User: The target is a nucleotidyltransferase domain from Bacillota.

Target sequence: MPDRIHNIIYQFSQQLKDIMESKLTKVIVYGSYARGDYNSSSDVDVMILVKMSDNEIKKIENQVYDLAFDIEMDTGVDISPIIKNEEQYEYWLDTLPFYKNIHEEGVIVNG

Starting minibinder sequence: PTEAEIQASVQEGTRIIEESLRAGISFKDTRKILKALVVSGIWSREAGRRTMKVLFKAKEAAEDAAQ

Folding the sequences together gives this model.
Amino acid sequence: MPDRIHNIIYQFSQQLKDIMESKLTKVIVYGSYARGDYNSSSDVDVMILVKMSDNEIKKIENQVYDLAFDIEMDTGVDISPIIKNEEQYEYWLDTLPFYKNIHEEGVIVNG
Amino acid sequence: PTEAEIQASVQEGTRIIEESLRAGISFKDTRKILKALVVSGIWSREAGRRTMKVLFKAKEAAEDAAQ
Repeated sequence: MPDRIHNIIYQFSQQLKDIMESKLTKVIVYGSYARGDYNSSSDVDVMILVKMSDNEIKKIENQVYDLAFDIEMDTGVDISPIIKNEEQYEYWLDTLPFYKNIHEEGVIVNG
Repeated sequence: PTEAEIQASVQEGTRIIEESLRAGISFKDTRKILKALVVSGIWSREAGRRTMKVLFKAKEAAEDAAQ
């Protein structure tokens, strides 16, 4: 993963802490940037793990999308965030191929 | 830009979202269309921000309907 991309996602993660405080547990880059097979049109896939229920996530997801949008406008880097409850992610980790792939190939930026 | 101009842009953006999704254009490509309007200066950043939230809510509604 390029240093520039890592720094941008780290900045994103610090601003996520302003929204979520102690409920933010991990920020993980997955997909092509984690594997190294990205191209100029690739977005940066970001998993955001939180100690929040689905209802709590719904209350703050607009702020996360606004933040990702502002970073995209400022840097040109497209961010595709997904917000998931950490316990649910860990519960399904060995069952769902999507979560397993994130666990195996993901790059933890915060957490 | 005035609040009236922002609201007009958001209304246009809502129509673009509806037409694009109905035409089978992906969420990702629809998102890029909206961003281009902001980057080109046709829309203010605030209009882009509000319209992007309309897009994410439309995606959420479509996912809920698929359940």

Expert: All structures and binding outcomes here are predicted, not measured.

User: What does K53R do to the starting binder?

Expert: Predicted affinity increases greatly, and this mutant becomes the parent sequence. On helix 3, Arg53 keeps the lysine's salt bridge to target Asp66 and its contact with Asn62, and now lies against target Tyr65. The broad guanidinium group probably suits a spot where an acid sits beside an aromatic ring.

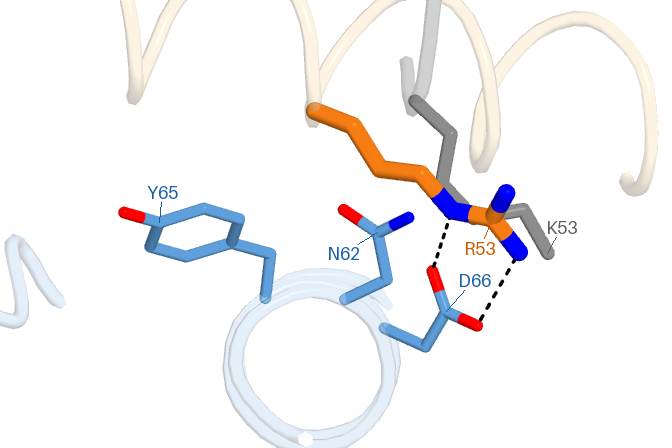
K53R beside target Asn62, Tyr65 and Asp66, with the old side chain gray, the new one orange and target residues blue. In every panel, a dashed line is a polar contact in that particular model; only those that persist from model to model count as bonds in the text.

User: What about adding Q7R, F27N and G48A?

Expert: The calculation strongly disfavors them. Binder positions 7 and 27 have no stable target contact before or after, while Ala48 rests against target Phe69, which glycine only grazed. These contacts do not explain the drop, though losing Phe27 might unsettle the binder's own fold.

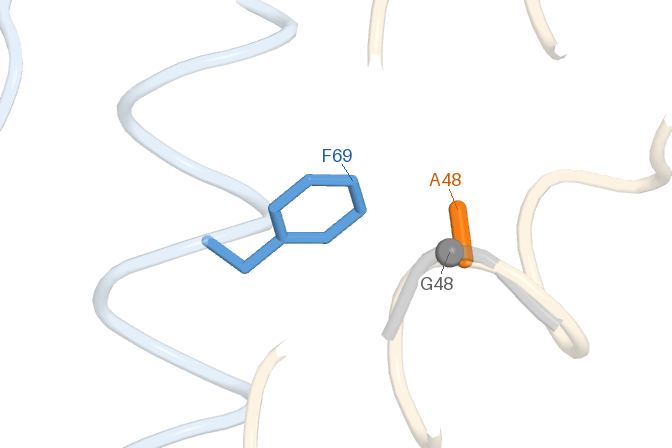
G48A beside target Phe69.

User: How do R49Y and Q67V fare?

Expert: This mutant underperforms badly in silico. Tyr49 still lies against target Asp66 and Phe69, but a hydrogen bond replaces the arginine's salt bridge to Asp70. At the binder's tail, Val67 meets target Leu96. Removing a positive charge from an acidic patch is a plausible cause, although the substitutions are not separated.

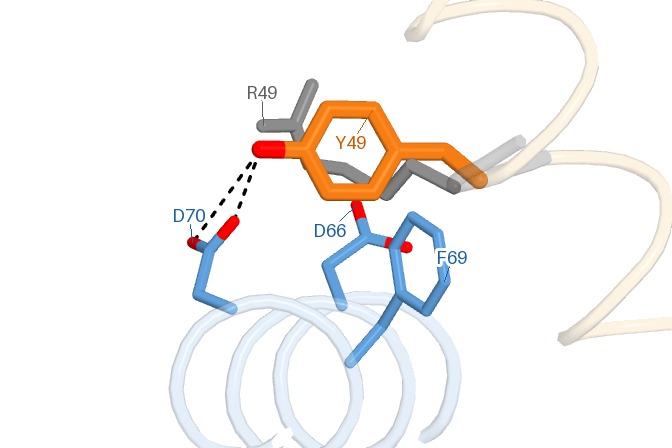
R49Y with target Asp66, Phe69 and Asp70.

User: And R31H with K35S, on helix 2?

Expert: The pair is favored by the calculation and joins K53R in the parent sequence. Arg31 formed salt bridges to target Asp43 and Glu72, and Lys35 to Glu72 and Asp78. The shorter His31 and Ser35 both hydrogen-bond to Glu72, while binder Lys32 takes up Asp78 and the backbone of target Ser41. Compact polar groups may fit here more comfortably than a cluster of long cations.

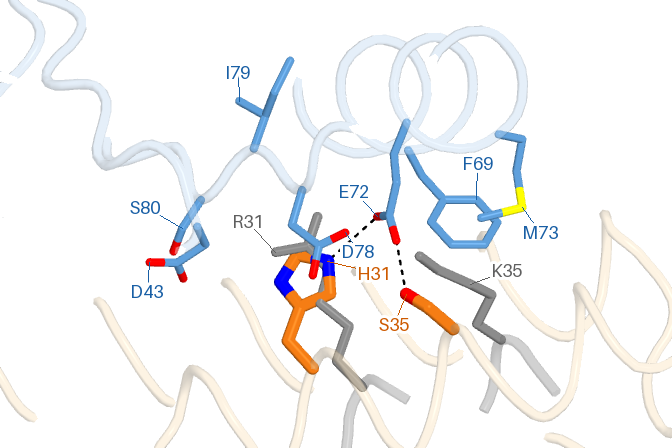
R31H and K35S among target Asp43, Glu72, Met73 and Asp78.

User: What happens with K32R, R45M and K59Y?

Expert: Predicted affinity decreases sharply. Arg32 holds the backbone of target Ser41 but loses Asp78. Met45 lies against target Phe69 and Met73, without the arginine's salt bridges to Asp70 and Asp74. Tyr59 gives up the lysine's bonds to target Asp45 and Ser80. The combined loss of charge pairing may be responsible.

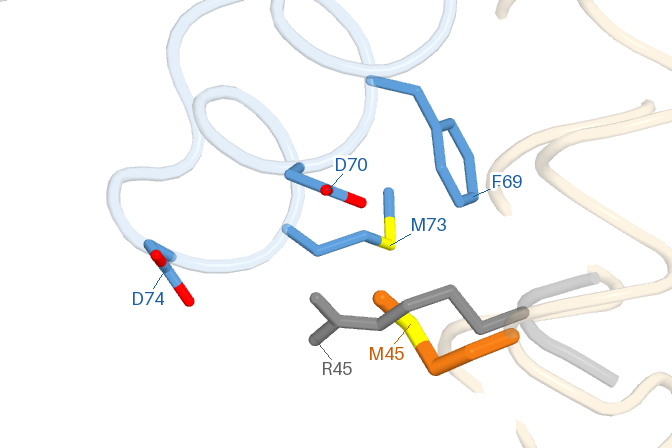
R45M with target Phe69, Asp70, Met73 and Asp74.

User: What about V38M, R49Q and Q67R?

Expert: This is expected to be a much weaker binder. Met38 keeps the valine's contact with target Phe69 but loses Met73, and Arg67 touches target Leu96 as glutamine did. Gln49 trades the salt bridge to target Asp70 for a hydrogen bond, as tyrosine did, again suggesting that charge matters there.

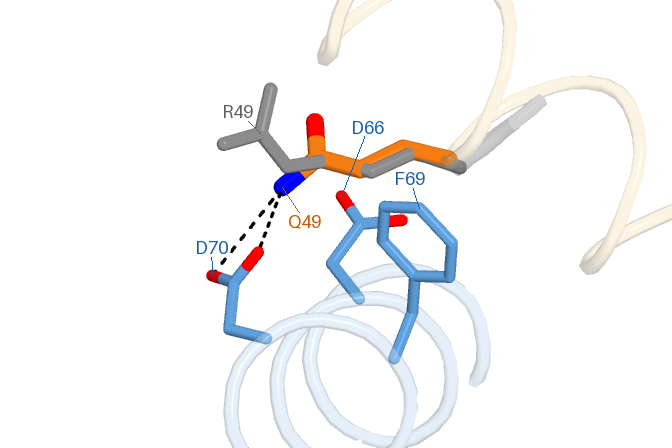
R49Q near target Asp66, Phe69 and Asp70.

User: How do R53Y, E60D and E63G compare with the parent sequence?

Expert: Together they are predicted to be very damaging. Tyr53 hydrogen-bonds to target Glu61 but forfeits the salt bridge to Asp66. Asp60 loses the glutamate's hold on target Tyr65, Ile82 and Lys84, and Gly63 no longer reaches target Phe98. Glycine may also loosen helix 3, so several causes are possible.

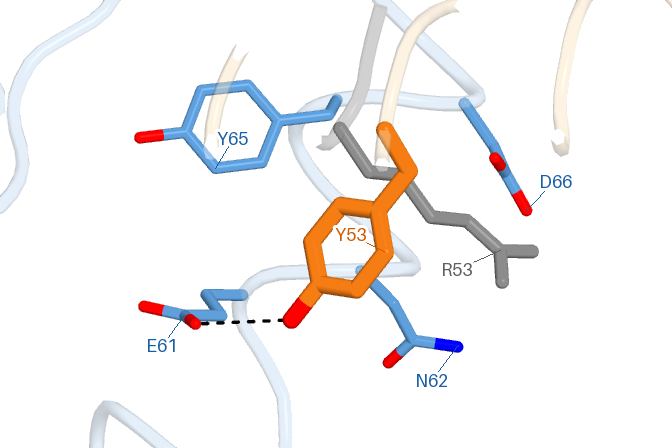
R53Y with target Glu61, Asn62, Tyr65 and Asp66.

User: And E60Q alone?

Expert: It is predicted to be tolerated, with no clear change, so the parent sequence stays. Gln60 loses the salt bridge to target Lys84, but hydrogen-bonds to the backbone of Ile83 and removes a negative charge near target Glu61. These effects may roughly cancel.

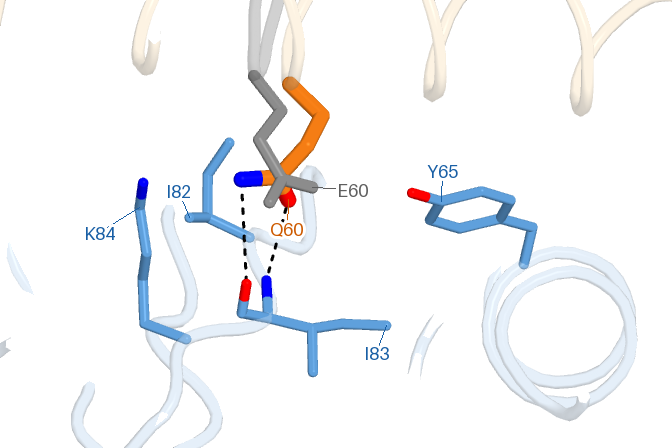
E60Q among target Tyr65, Ile82, Ile83 and Lys84.

User: What does G48K do?

Expert: It is strongly disfavored by the calculation. Where glycine only brushed target Phe69, Lys48 presses against it and forms a salt bridge to target Glu72. However, binder Val38 and Val39 lose contact with target Phe69 and Met73, respectively. A long side chain here seems to crowd the neighboring hydrophobic contacts, costing more than the new ion pair gains.

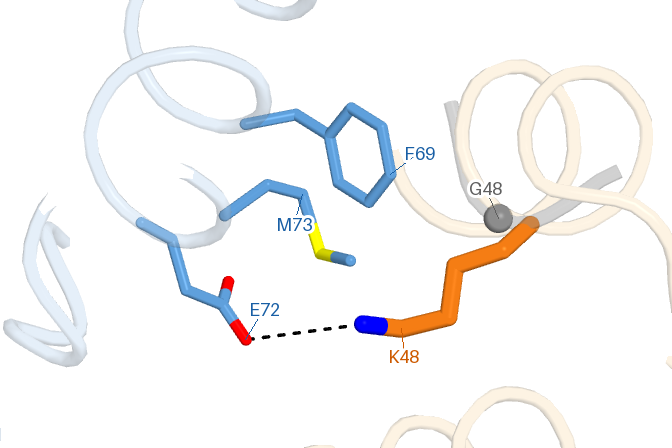
G48K beside target Phe69, Glu72 and Met73.

User: What about K32Y, R45V and Q67Y?

Expert: Predicted affinity decreases steeply. Tyr32 loses the lysine's bonds to target Ser41 and Asp78, and Val45 loses the arginine's salt bridges to target Asp70 and Asp74. Tyr67 extends the tail's contact from target Leu96 to Phe98, but any benefit from that appears insufficient.

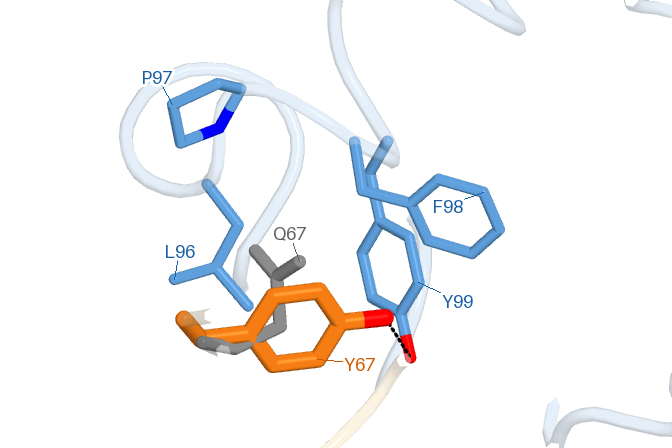
Q67Y with target Leu96, Pro97, Phe98 and Tyr99.

User: How does the mutant with M52Y, R53Q and K59F do?

Expert: It underperforms in silico. Tyr52 keeps the methionine's contact with target Phe69 and adds a hydrogen bond to Glu72. Gln53 hydrogen-bonds to target Asn62 and Asp66 but lacks the arginine's charge and its contact with Tyr65, while Phe59 lets go of target Asp45 and Ser80. The new hydrogen bonds apparently do not make up for these losses.

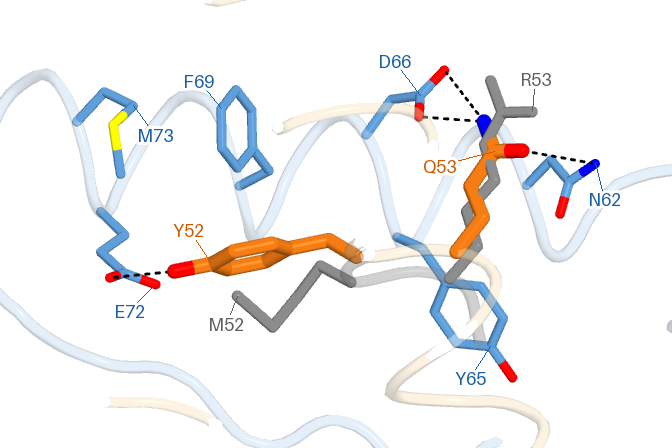
R53Q and M52Y with target Asn62, Tyr65, Asp66, Phe69 and Glu72.

User: And R49K with E63D?

Expert: Predicted affinity is about unchanged, and the parent sequence is kept. Lys49 preserves the salt bridge to target Asp70, supporting the idea that this position needs a positive charge. The shorter Asp63 only skims target Ile82 and Phe98. Binder Lys59 also loses its bonds to target Asp45 and Ser80, so those may be dispensable.

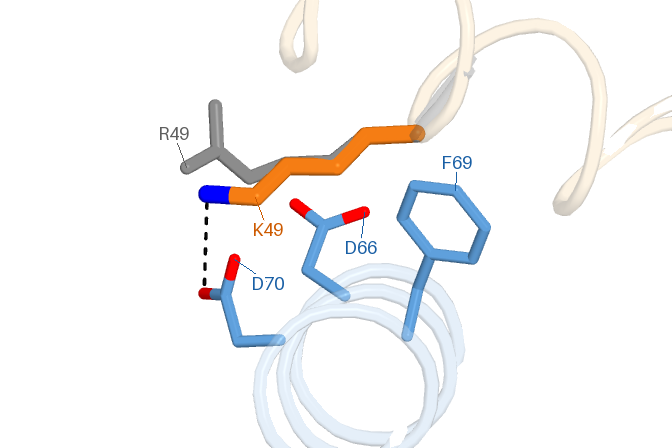
R49K beside target Asp66, Phe69 and Asp70.

User: What does R45V do by itself?

Expert: The calculation treats it as roughly neutral, and it is not carried forward. Val45 merely grazes target Phe69, giving up the salt bridges to Asp70 and Asp74 and the contact with Met73. Those interactions seem to contribute little, so the earlier drop with R45V more likely reflects K32Y, Q67Y or the combination.

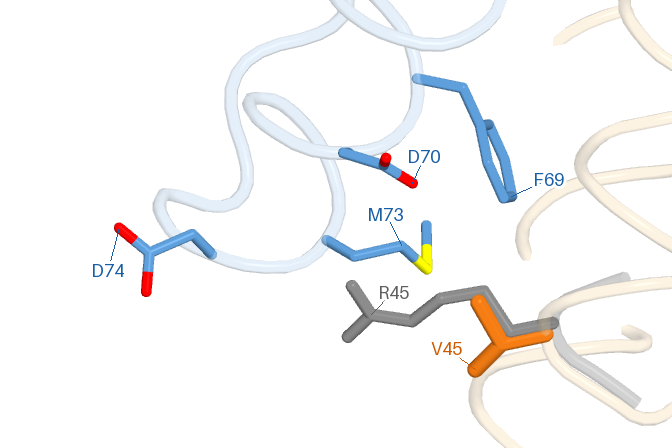
R45V near target Phe69, Asp70, Met73 and Asp74.

User: What about V10I and F56N?

Expert: The pair is predicted to be highly damaging. Position 10, on helix 1, makes no lasting target contact with either side chain. Phe56 spanned target Tyr65 and Pro81, whereas Asn56 reaches only Tyr65. A small polar amide probably fills this space poorly, though an effect of Ile10 on the fold cannot be excluded.

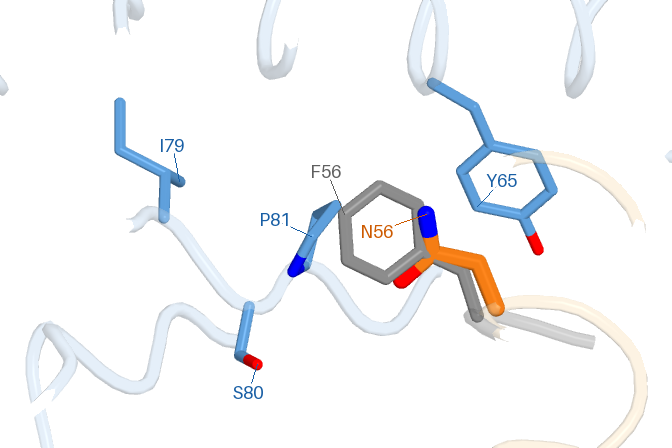
F56N with target Tyr65, Ile79, Ser80 and Pro81.

User: How do L37K, E60D and E63I fare?

Expert: This mutant outperforms the parent sequence in silico and replaces it. Ile63 nestles against target Ile82 as well as Phe98, which the glutamate already touched. Asp60 keeps the salt bridge to target Lys84, leaves Tyr65 and Ile82, and no longer sits close to Glu61. Binder position 37 remains off the interface. A better hydrophobic match and less repulsion could both help, but no substitution is isolated.

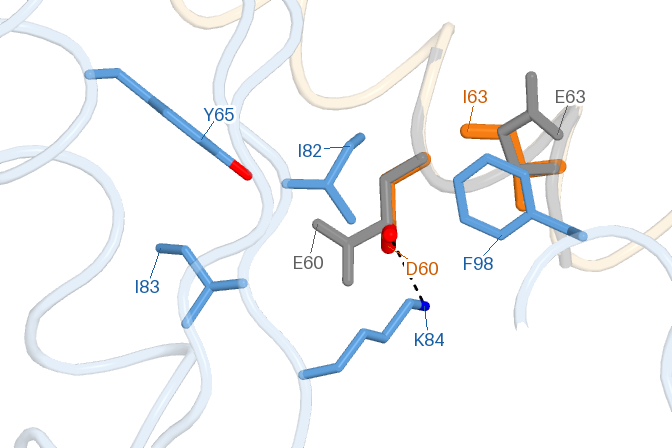
E60D and E63I among target Tyr65, Ile82, Lys84 and Phe98.

User: What happens with R53Y and I63V?

Expert: Predicted affinity decreases. Tyr53 again exchanges the salt bridge to target Asp66 for a hydrogen bond to Glu61. Val63, a carbon smaller than isoleucine, keeps target Phe98 but loses Ile82. Either change could account for the decline.

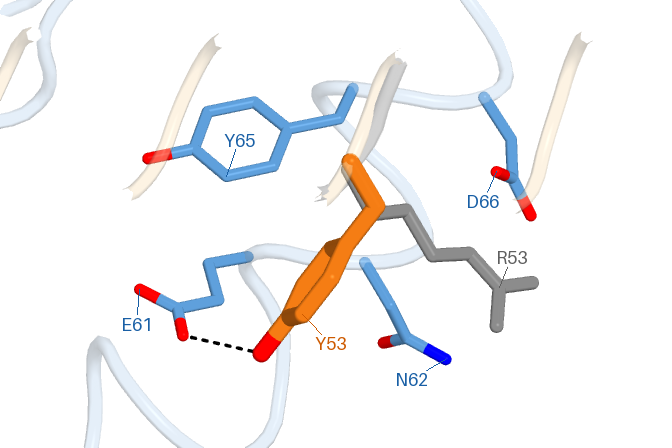
R53Y beside target Glu61, Asn62, Tyr65 and Asp66.

User: And S35D, V38M and F56S?

Expert: The result is expected to be a weaker binder. Asp35 replaces the serine's hydrogen bond with a negative charge close to target Glu72 and Asp78. Met38 again loses target Met73, and Ser56, like asparagine, misses target Pro81. Repulsion and thinner hydrophobic contact are both likely contributors.

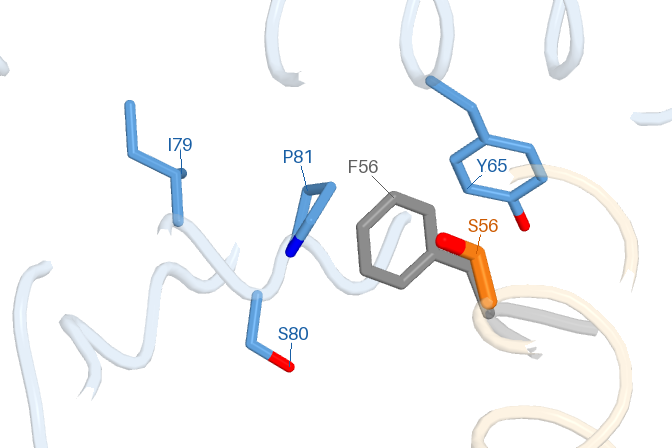
F56S near target Tyr65, Ile79, Ser80 and Pro81.

User: What about H31K, D60E and Q67V?

Expert: They are disfavored by the calculation. Lys31 forms salt bridges to target Glu72 and Asp78 in place of the histidine's hydrogen bond. Glu60 meets target Ile82 and the Ile83 backbone but loses Lys84, while Val67 stays against target Leu96. The contacts give no clear cause, although a long cation at position 31 was also in the less favored design earlier.

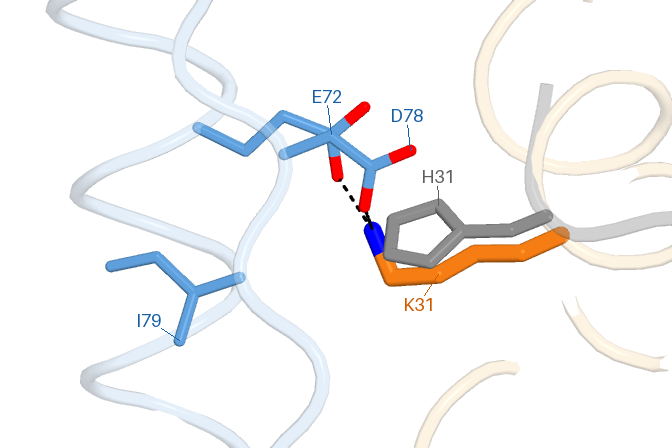
H31K with target Glu72, Asp78 and Ile79.

User: Which design comes out best overall?

Expert: The one carrying R31H, K35S, L37K, K53R, E60D and E63I. It is expected to be a much stronger binder than the start, and its interface is predicted with confidence.

Its sequence: PTEAEIQASVQEGTRIIEESLRAGISFKDTHKILSAKVVSGIWSREAGRRTMRVLFKAKDAAIDAAQ

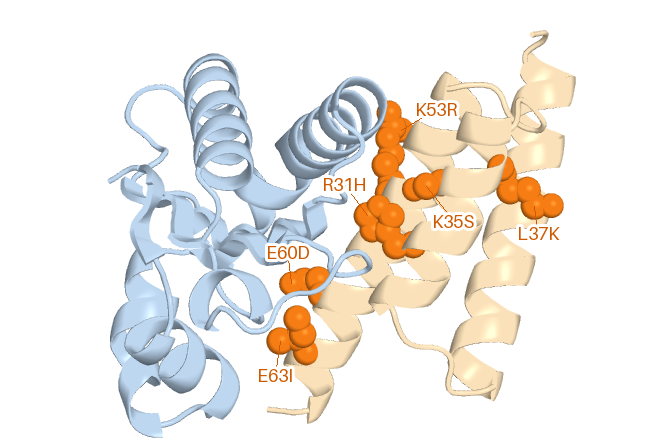
The whole final complex, with the target pale blue, the binder pale orange and side chains that differ from the start as orange spheres.

User: What does this target want from a binder?

Expert: The predictions favor hydrophobic contacts bordered by well-placed positive charges, though much of the evidence comes from combined substitutions. Binder Val38, Val39 and Met52 cover the target's Phe69 and Met73 patch, an aromatic Phe56 spans target Tyr65 and Pro81, and Ile63 meets target Ile82 and Phe98.

Among the charges, the clearest preference is arginine at binder position 53, against target Tyr65 and Asp66. The favored designs also have arginine or lysine at 49 for target Asp70, and Lys32 for target Asp78. Compact hydrogen-bonding residues at binder positions 31 and 35 appear to suit target Glu72, while 45 and 60 accept some variation.

The calculations argue against replacing binder Gly48, neutralizing 49 or 53, putting a small polar residue at 56, or placing an acid at 35. An extra salt bridge does not by itself raise predicted affinity, particularly when it disturbs the hydrophobic contacts nearby.